The target was OLC1v1028073C3, from Pentapetalae.

Target sequence: MGANVSTWQEPNGSSLPPSQKKPQVIAFHSSAKWKVHFEALKQTSKLIVIDFTASWCGPCRYIEPAIYEFAAKYTDVEFVKIDVDELEDVAEEFGVQAMPTFILIKQGKQLDKIVGAKKEELQKKIEKHRV

Starting nanobody, numbered sequentially along the chain: EVQLVESGGGLVQPGGSLTLSCAASGSTSRIKAYAWYRQAPGKKRELVAGITRGGRAYYMDSVKGRFTISRDNAKNSVYLQMNSLRAEDTAVYYCAAFLERPPDSDDDKSYWGQGTLVTVSS

This is the structural model for those sequences.
Amino acid sequence: MGANVSTWQEPNGSSLPPSQKKPQVIAFHSSAKWKVHFEALKQTSKLIVIDFTASWCGPCRYIEPAIYEFAAKYTDVEFVKIDVDELEDVAEEFGVQAMPTFILIKQGKQLDKIVGAKKEELQKKIEKHRV
Amino acid sequence: EVQLVESGGGLVQPGGSLTLSCAASGSTSRIKAYAWYRQAPGKKRELVAGITRGGRAYYMDSVKGRFTISRDNAKNSVYLQMNSLRAEDTAVYYCAAFLERPPDSDDDKSYWGQGTLVTVSS
């Protein structure tokens, strides 16, 4: 029995895994769904942090806990995860050539780009642009 | 089920070249990416290069400009051309295949070869 799963569900008095809420980091597995979401966010003043990642990327897995930590801390920022193997067209559109790559965007405008698992640099840039 | 068999490792002088090959067999249609990893004695296994289904290649900084990953879809094979080899490239090299996430699972699946030894003598 190998399934040790943290399952997010609405609170209802269940004795099972923690209540599920909206994910702090939203993963997209469809270019169409990403595009709808991205266009909707252009209508807001919200900072978007796009994490371009891959299953084979060790540094991506290494920094991933920090990304979830930031998502919990900066609730006014939208964190998104895109697998470059699944959404190749989106990765190409944003010019992603190395992993991880973080792209910071407001209202459709790229504000910054961080290449590599650079936790402190990423945090500084998020704090700079979220205001 | 996917089986991966690496070949092409060996002993080479610094500055030399080697081509590693990885042949994939079994249920290969769901493979979204291949990657080469390496593990030097006493070190963690580390990514070297990855290649997507569409043929986009990605490299770690330590090998960029010296190594080239490629694939031949007709042969279900992936290659690593290694040029300008250095002593620090000495390692066991592993081929890995990464599958599309199943619709009813959050888990990615990967398959790994047995490895091929590359020794760069100083």
């Amino acid at each position: 029995m190998g399934a040790n799963v943290s399952t997010w569900q609405e609170p209802n008095g269940s004795s099972l895994p923690p209540s599920q809420k909206k994910p702090q980091v939203i993963a997209f597995h469809s270019s169409a769904k990403w595009k709808v979401h991205f266009e909707a966010l252009k209508q807001t003043s919200k900072l978007i942090v796009i994490d371009f990642t891959a299953s084979w990327c060790g540094p991506c897995r290494y920094i991933e806990p920090a990304i979830y930590e930031f998502a919990a801390k900066y609730t006014d920022v939208e964190f998104v995860k895109i697998d470059v193997d699944e959404l190749e067209d989106v990765a190409e559109e944003f010019g992603v050539q190395a992993m991880p790559t973080f792209i910071l965007i407001k209202q459709g405008k790229q504000l910054d780009k961080i290449v590599g698992a650079k936790k402190e640099e990423l945090q500084k840039k998020i704090e700079k642009h979220r205001v | 089920e996917v089986q991966l068999v690496e070949s092409g490792g060996g002993l080479v002088q610094p500055g030399g070249s080697l081509t590693l090959s990885c042949a994939a067999s079994g249920s290969t249609s769901r493979i979204k990416a291949y990657a080469w990893y390496r593990q030097a004695p006493g070190k963690k296994r580390e990514l070297v290069a990855g290649i997507t289904r569409g043929g986009r290649a990605y490299y770690m900084d330590s090998v960029k400009g010296r190594f080239t990953i490629s694939r031949d879809n007709a042969k279900n094979s992936v290659y690593l051309q290694m040029n300008s080899l250095r002593a620090e490239d000495t390692a066991v090299y592993y081929c890995a295949a990464f599958l599309e996430r199943p619709p009813d699972s959050d888990d990615d699946k990967s398959y790994w070869g047995q490895g091929t030894l590359v020794t760069v003598s100083s």

All structures and effects on binding described here were predicted by computer, and none was measured in a laboratory.

Step 1 made the changes R101F and D108E in the binder's CDR3. The starting design had no reliable placement on the target, so neither old residue had known partners. The calculation disfavored the pair, and the placement stayed uncertain.

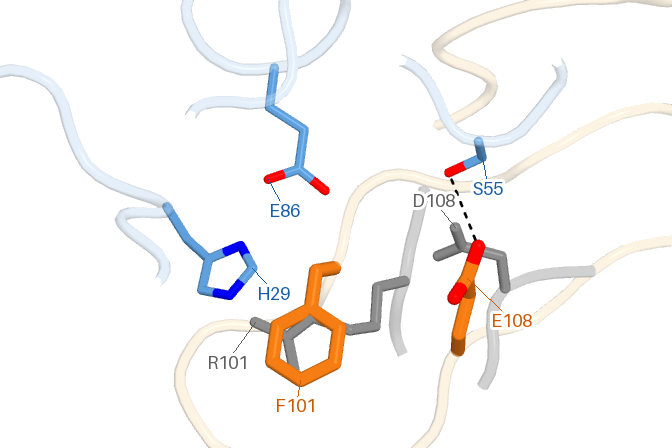
R101F and D108E are shown with target H29, S55 and E86, with old side chains gray, new ones orange and target residues blue. Only one of the repeated predictions is pictured each time, with dashes for its possible hydrogen bonds; the text goes by what most predictions agree on, which may be fewer bonds.

Step 2 returned to the starting design for K32H, at a CDR1 lysine with no assignable contacts. It was disfavored. Histidine gives up most of lysine's positive charge, but no dependable pose emerged to show whether that mattered.

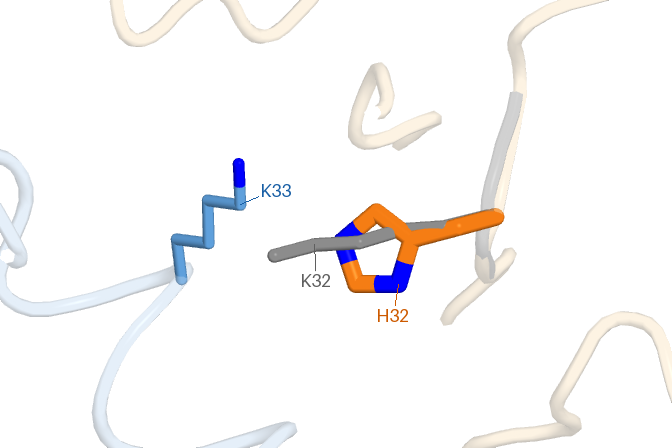
K32H is shown with target K33, the old binder laid onto the new pose.

Step 3 combined R56S in CDR2 with F98T in CDR3, shortening two large side chains whose partners were unknown. The calculation disfavored this variant, which still had no settled position on the target.

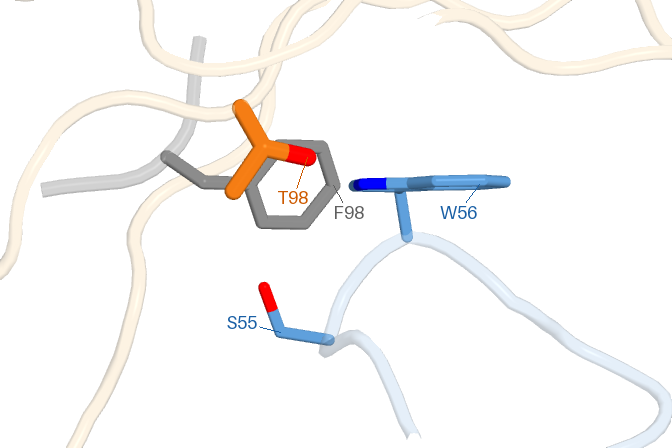
F98T is shown with target S55 and W56.

Step 4 tried two conservative changes, Y58F in CDR2 and R101K in CDR3, again without established contacts. The pair was disfavored relative to the start, and the structure was too uncertain to say why.

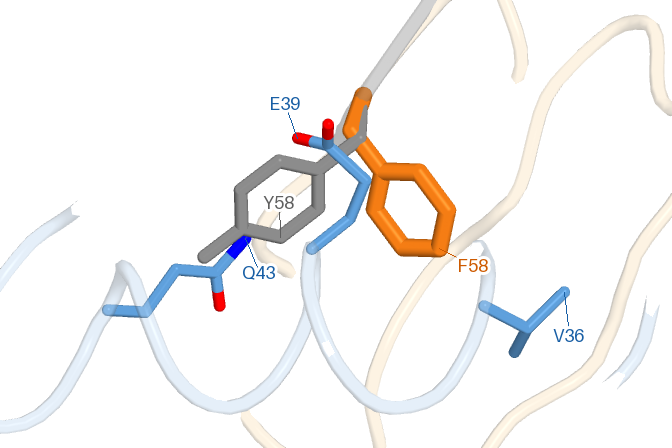
Y58F appears with target V36, E39 and Q43, the old binder laid onto the new pose.

Step 5 put aromatic rings at two small residues with no known partners, through A35F in CDR1 and G50F in CDR2. The calculation disfavored the result. No trustworthy interface appeared.

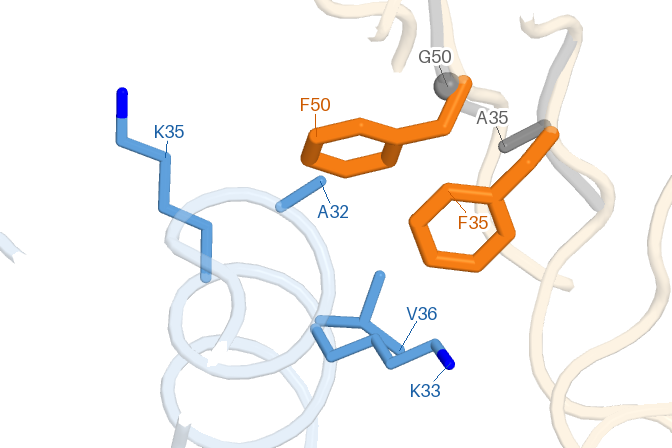
A35F and G50F appear with target A32, K33, K35 and V36, the old binder laid onto the new pose.

Step 6 changed the same alanine alone, as A35W. This was disfavored, and the pose remained unresolved. Together with the previous step, it suggested that binder position 35 might lack room for a ring.

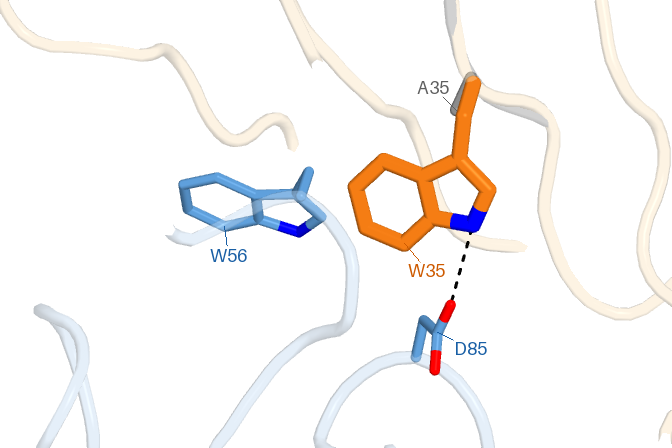
A35W is shown with target W56 and D85, the old binder laid onto the new pose.

Step 7 paired F98L with D108S in CDR3, where contacts were still undefined. The calculation disfavored removing the ring and the charge together, and gave no credible pose to explain it.

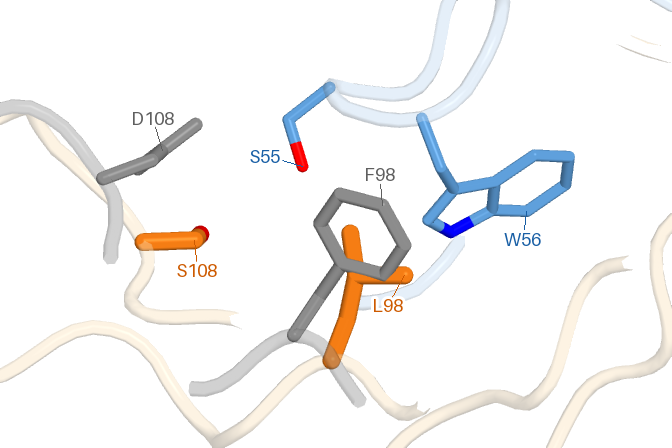
F98L and D108S are shown with target S55 and W56.

Step 8 applied A35V and R101K to the still unplaced starting design. The pair was favored and became the best design so far. The binder now took a defined pose, with its V35 against target W56, while its K101 made no lasting target contact. Valine plausibly added enough hydrophobic surface to meet the tryptophan without a ring's bulk, although neither change was tested alone.

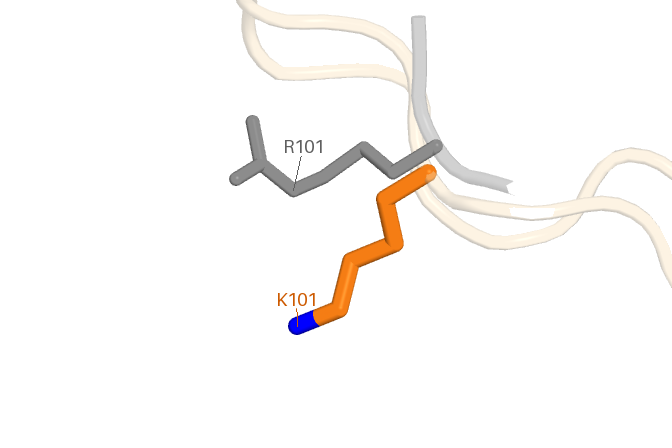
R101K is shown with the old binder laid onto the new pose and no target residue near enough to draw.

Step 9 introduced R56N in CDR2, where the arginine had rested against target E92. The calculation strongly favored it, and it was carried forward. Binder N56 hydrogen-bonded to the backbone of target E88. Elsewhere, binder K32 gained a salt bridge to target D85, and the backbone of binder G54 gained a hydrogen bond to target E88. Binder L47 lost contact with target C57 and P59, and binder D61 lost its salt bridge to target K118. The shorter side chain probably let the loops settle against the acidic patch, outweighing those losses.

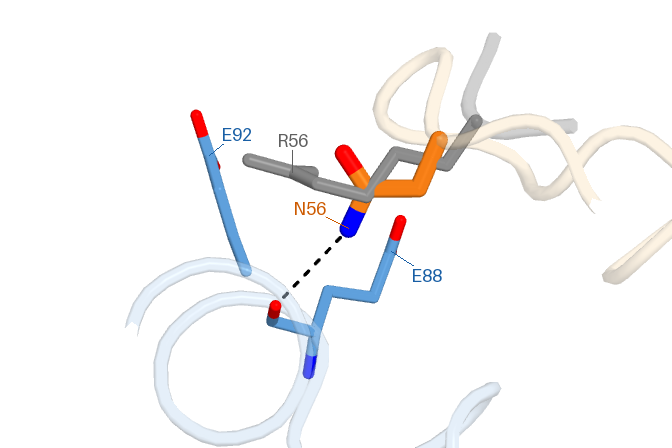
R56N is shown with target E88 and E92.

Step 10 tested Y58I, at a CDR2 tyrosine nestled among target W56, V84, V96, Q97 and M99. It was strongly disfavored, and the binder could no longer be placed reliably. A short, branched isoleucine probably could not cover this largely hydrophobic surface as the broad ring had.

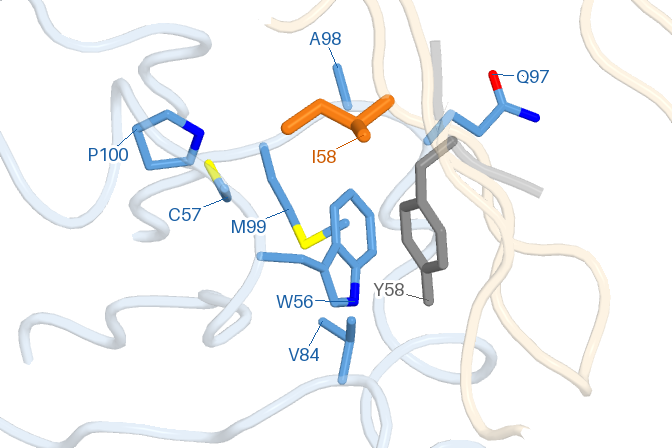
Y58I is shown with target W56, C57, V84 and Q97 through P100.

Step 11 made F98Y and D108E in CDR3. Binder F98 had leaned on target W56, and binder D108 had hydrogen-bonded to target S55. The calculation favored the pair, and both changes joined the best design so far. Y98 and E108 kept the same partners. The added hydroxyl or the longer acid may have improved the fit, but the contacts did not explain the gain.

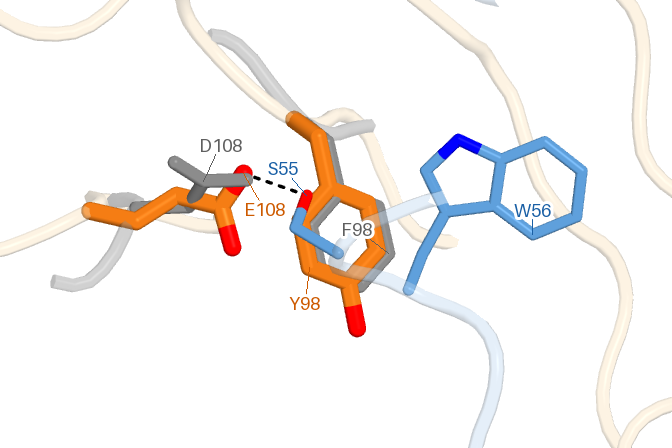
F98Y and D108E are shown with target S55 and W56.

Step 12 combined Y59L in CDR2 with D107E in CDR3. Binder Y59 had shared a backbone-to-backbone hydrogen bond with target Q97, whereas binder D107 had no consistent partner. This variant was favored, and both changes were kept. L59 preserved the bond, which needs no particular side chain, and E107 likewise found no regular partner, leaving the source of the improvement unclear.

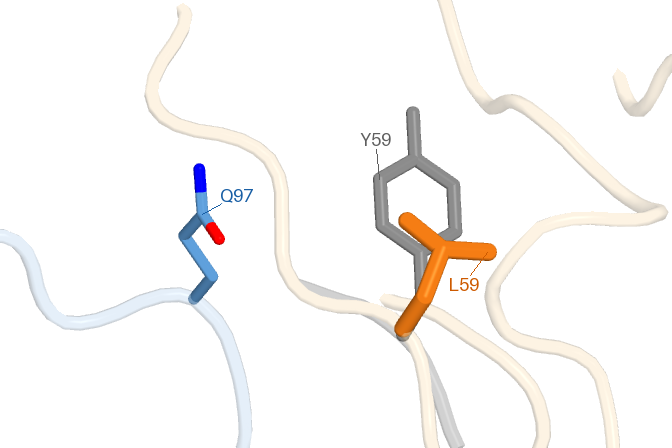
Y59L is shown with target Q97.

Step 13 paired the reversion V35A with T52R in CDR2. Binder V35 had touched target W56, while binder T52 had sat against target V84, D85 and E88 and hydrogen-bonded to E88. The calculation strongly disfavored the pair, and the defined pose was lost. Arginine may have been too large despite its acidic neighbors, or alanine too small to support the tryptophan contact.

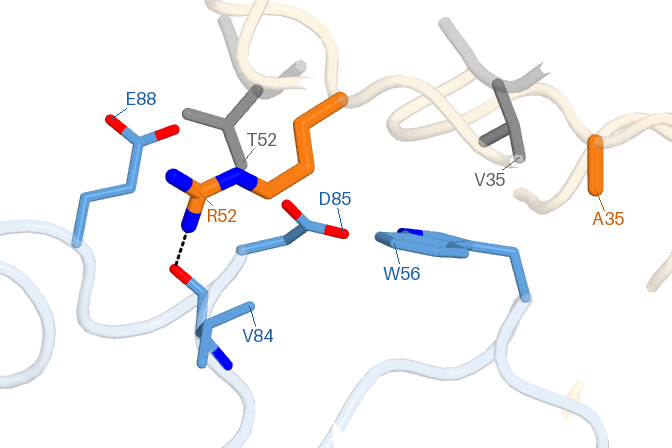
T52R and V35A are shown with target W56, V84, D85 and E88.

Step 14 tried K32P and T52N. Binder K32 had hydrogen-bonded to target S55 and lain against target D85, forming a salt bridge, and binder T52 had the contacts just described. The variant was strongly disfavored, with no dependable placement. Proline cannot supply lysine's charge and might have distorted CDR1, while asparagine lacks threonine's branched shape. Either could have been responsible.

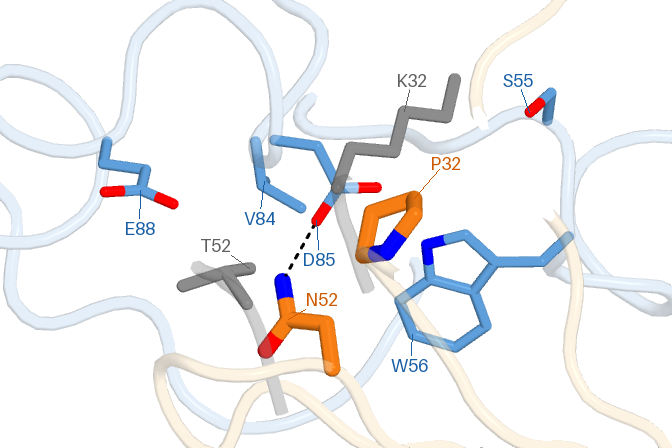
T52N and K32P are shown with target S55, W56, V84, D85 and E88.

Step 15 made N56K and Y58L. Binder N56 had bonded to the backbone of target E88, and binder Y58 had covered target W56, V84 and V96 through M99. The calculation strongly disfavored these changes. Binder K56 reached target A91 and hydrogen-bonded to the backbone of target V96 instead. Binder L58 kept the tyrosine's partners except target A98, and the salt bridge from binder K32 to target D85 disappeared. The long lysine may have shifted the loops, though the missing ring could also have contributed.

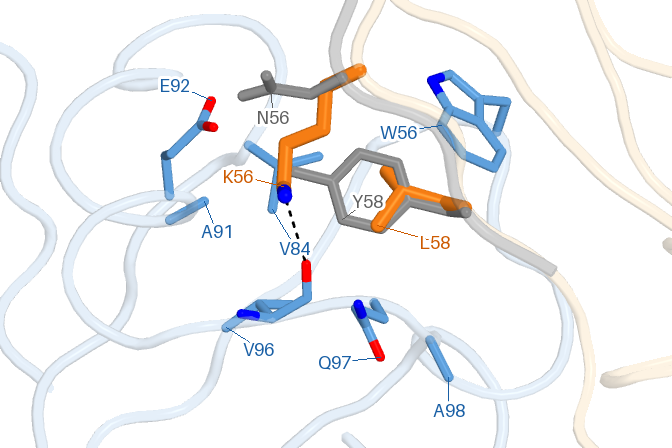
Y58L and N56K are shown with target W56, V84, A91, E92 and V96 through A98.

Step 16 restored arginine alone with N56R, replacing the amide that had bonded to the backbone of target E88. The reversion was strongly disfavored. Binder R56 touched target E92 and hydrogen-bonded to the backbone of target V96, while binder L47 and D61 regained target P59 and K118, respectively. However, binder K32 lost its salt bridge, and binder T52 no longer lay against target D85 and E88. This mirrored step 9 and suggested that close seating on the acidic patch mattered more than the recovered contacts.

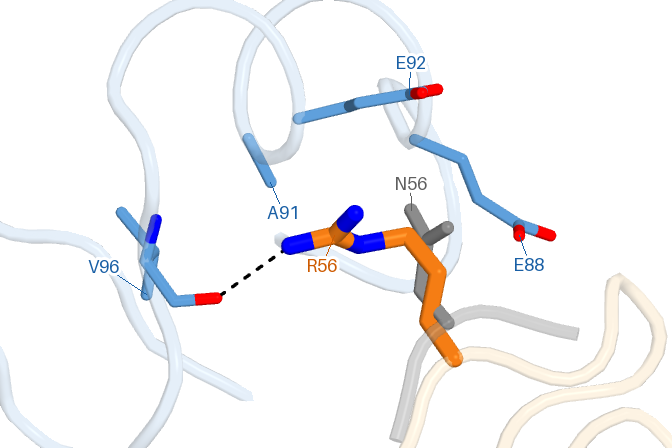
N56R is shown with target E88, A91, E92 and V96.

Step 17 combined R53T and N56L in CDR2. Binder R53 had only grazed target E88, whose backbone was bonded to binder N56. The calculation strongly disfavored the pair and yielded no reliable pose. Leucine is close to asparagine in size, but its side chain cannot hydrogen-bond. That was a plausible cause, although R53T was not tested separately.

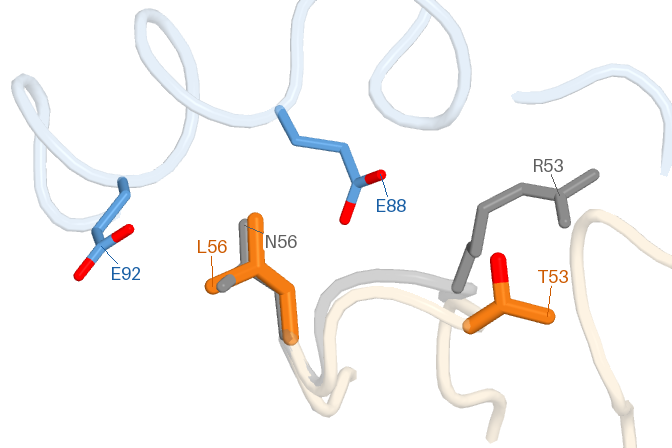
N56L and R53T appear with target E88 and E92, the variant laid onto the earlier design's pose.

Step 18 tested K32F and T52A. The lysine had engaged target S55 and D85, and the threonine target V84, D85 and E88. This variant was strongly disfavored, and its placement became uncertain. Both changes removed polar groups facing the acidic patch, which probably mattered, but their effects could not be separated.

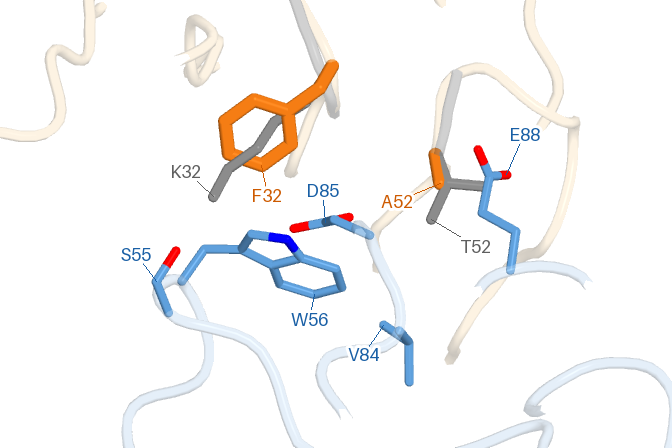
T52A and K32F appear with target S55, W56, V84, D85 and E88, the variant laid onto the earlier design's pose.

The best design overall came from step 12 and carried A35V, R56N, Y59L, F98Y, R101K, D107E and D108E. The calculation strongly favored it over the start and predicted its interface with confidence.

Final sequence: EVQLVESGGGLVQPGGSLTLSCAASGSTSRIKAYVWYRQAPGKKRELVAGITRGGNAYLMDSVKGRFTISRDNAKNSVYLQMNSLRAEDTAVYYCAAYLEKPPDSDEEKSYWGQGTLVTVSS

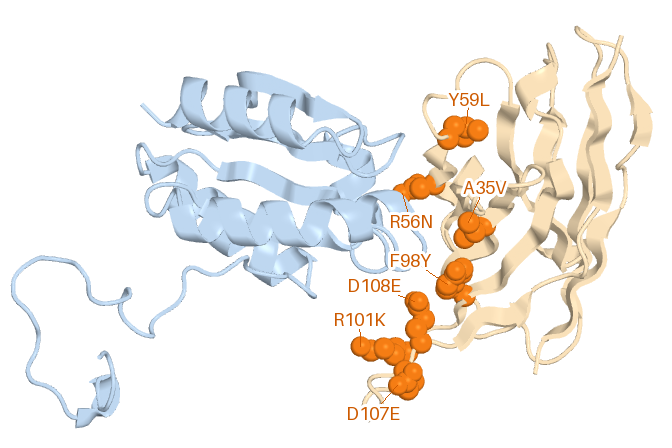
The whole final complex is shown with the target pale blue, the binder pale orange and side chains that differ from the start as orange spheres.

The predictions favored a binder that surrounded target W56 with hydrophobic and aromatic side chains, here A33, V35, L47, Y58 and Y98, while binder Y37 hydrogen-bonded to its backbone. Valine suited binder position 35. Tyrosine suited binder position 58, where it also covered target V84 and V96 through M99. Nearby, binder L59 paired its backbone with that of target Q97, and binder E108 hydrogen-bonded to target S55.

At target D85 and E88, the predictions favored a positive lysine at binder position 32 and compact polar residues at 52 and 56, supported by the backbone of binder G54. The clearest changes to avoid, each tested alone, were arginine at binder position 56 and isoleucine at 58. Rings at binder position 35 were disfavored in the starting design, and every variant that replaced binder K32 or T52 was disfavored too, although most of those carried a second change.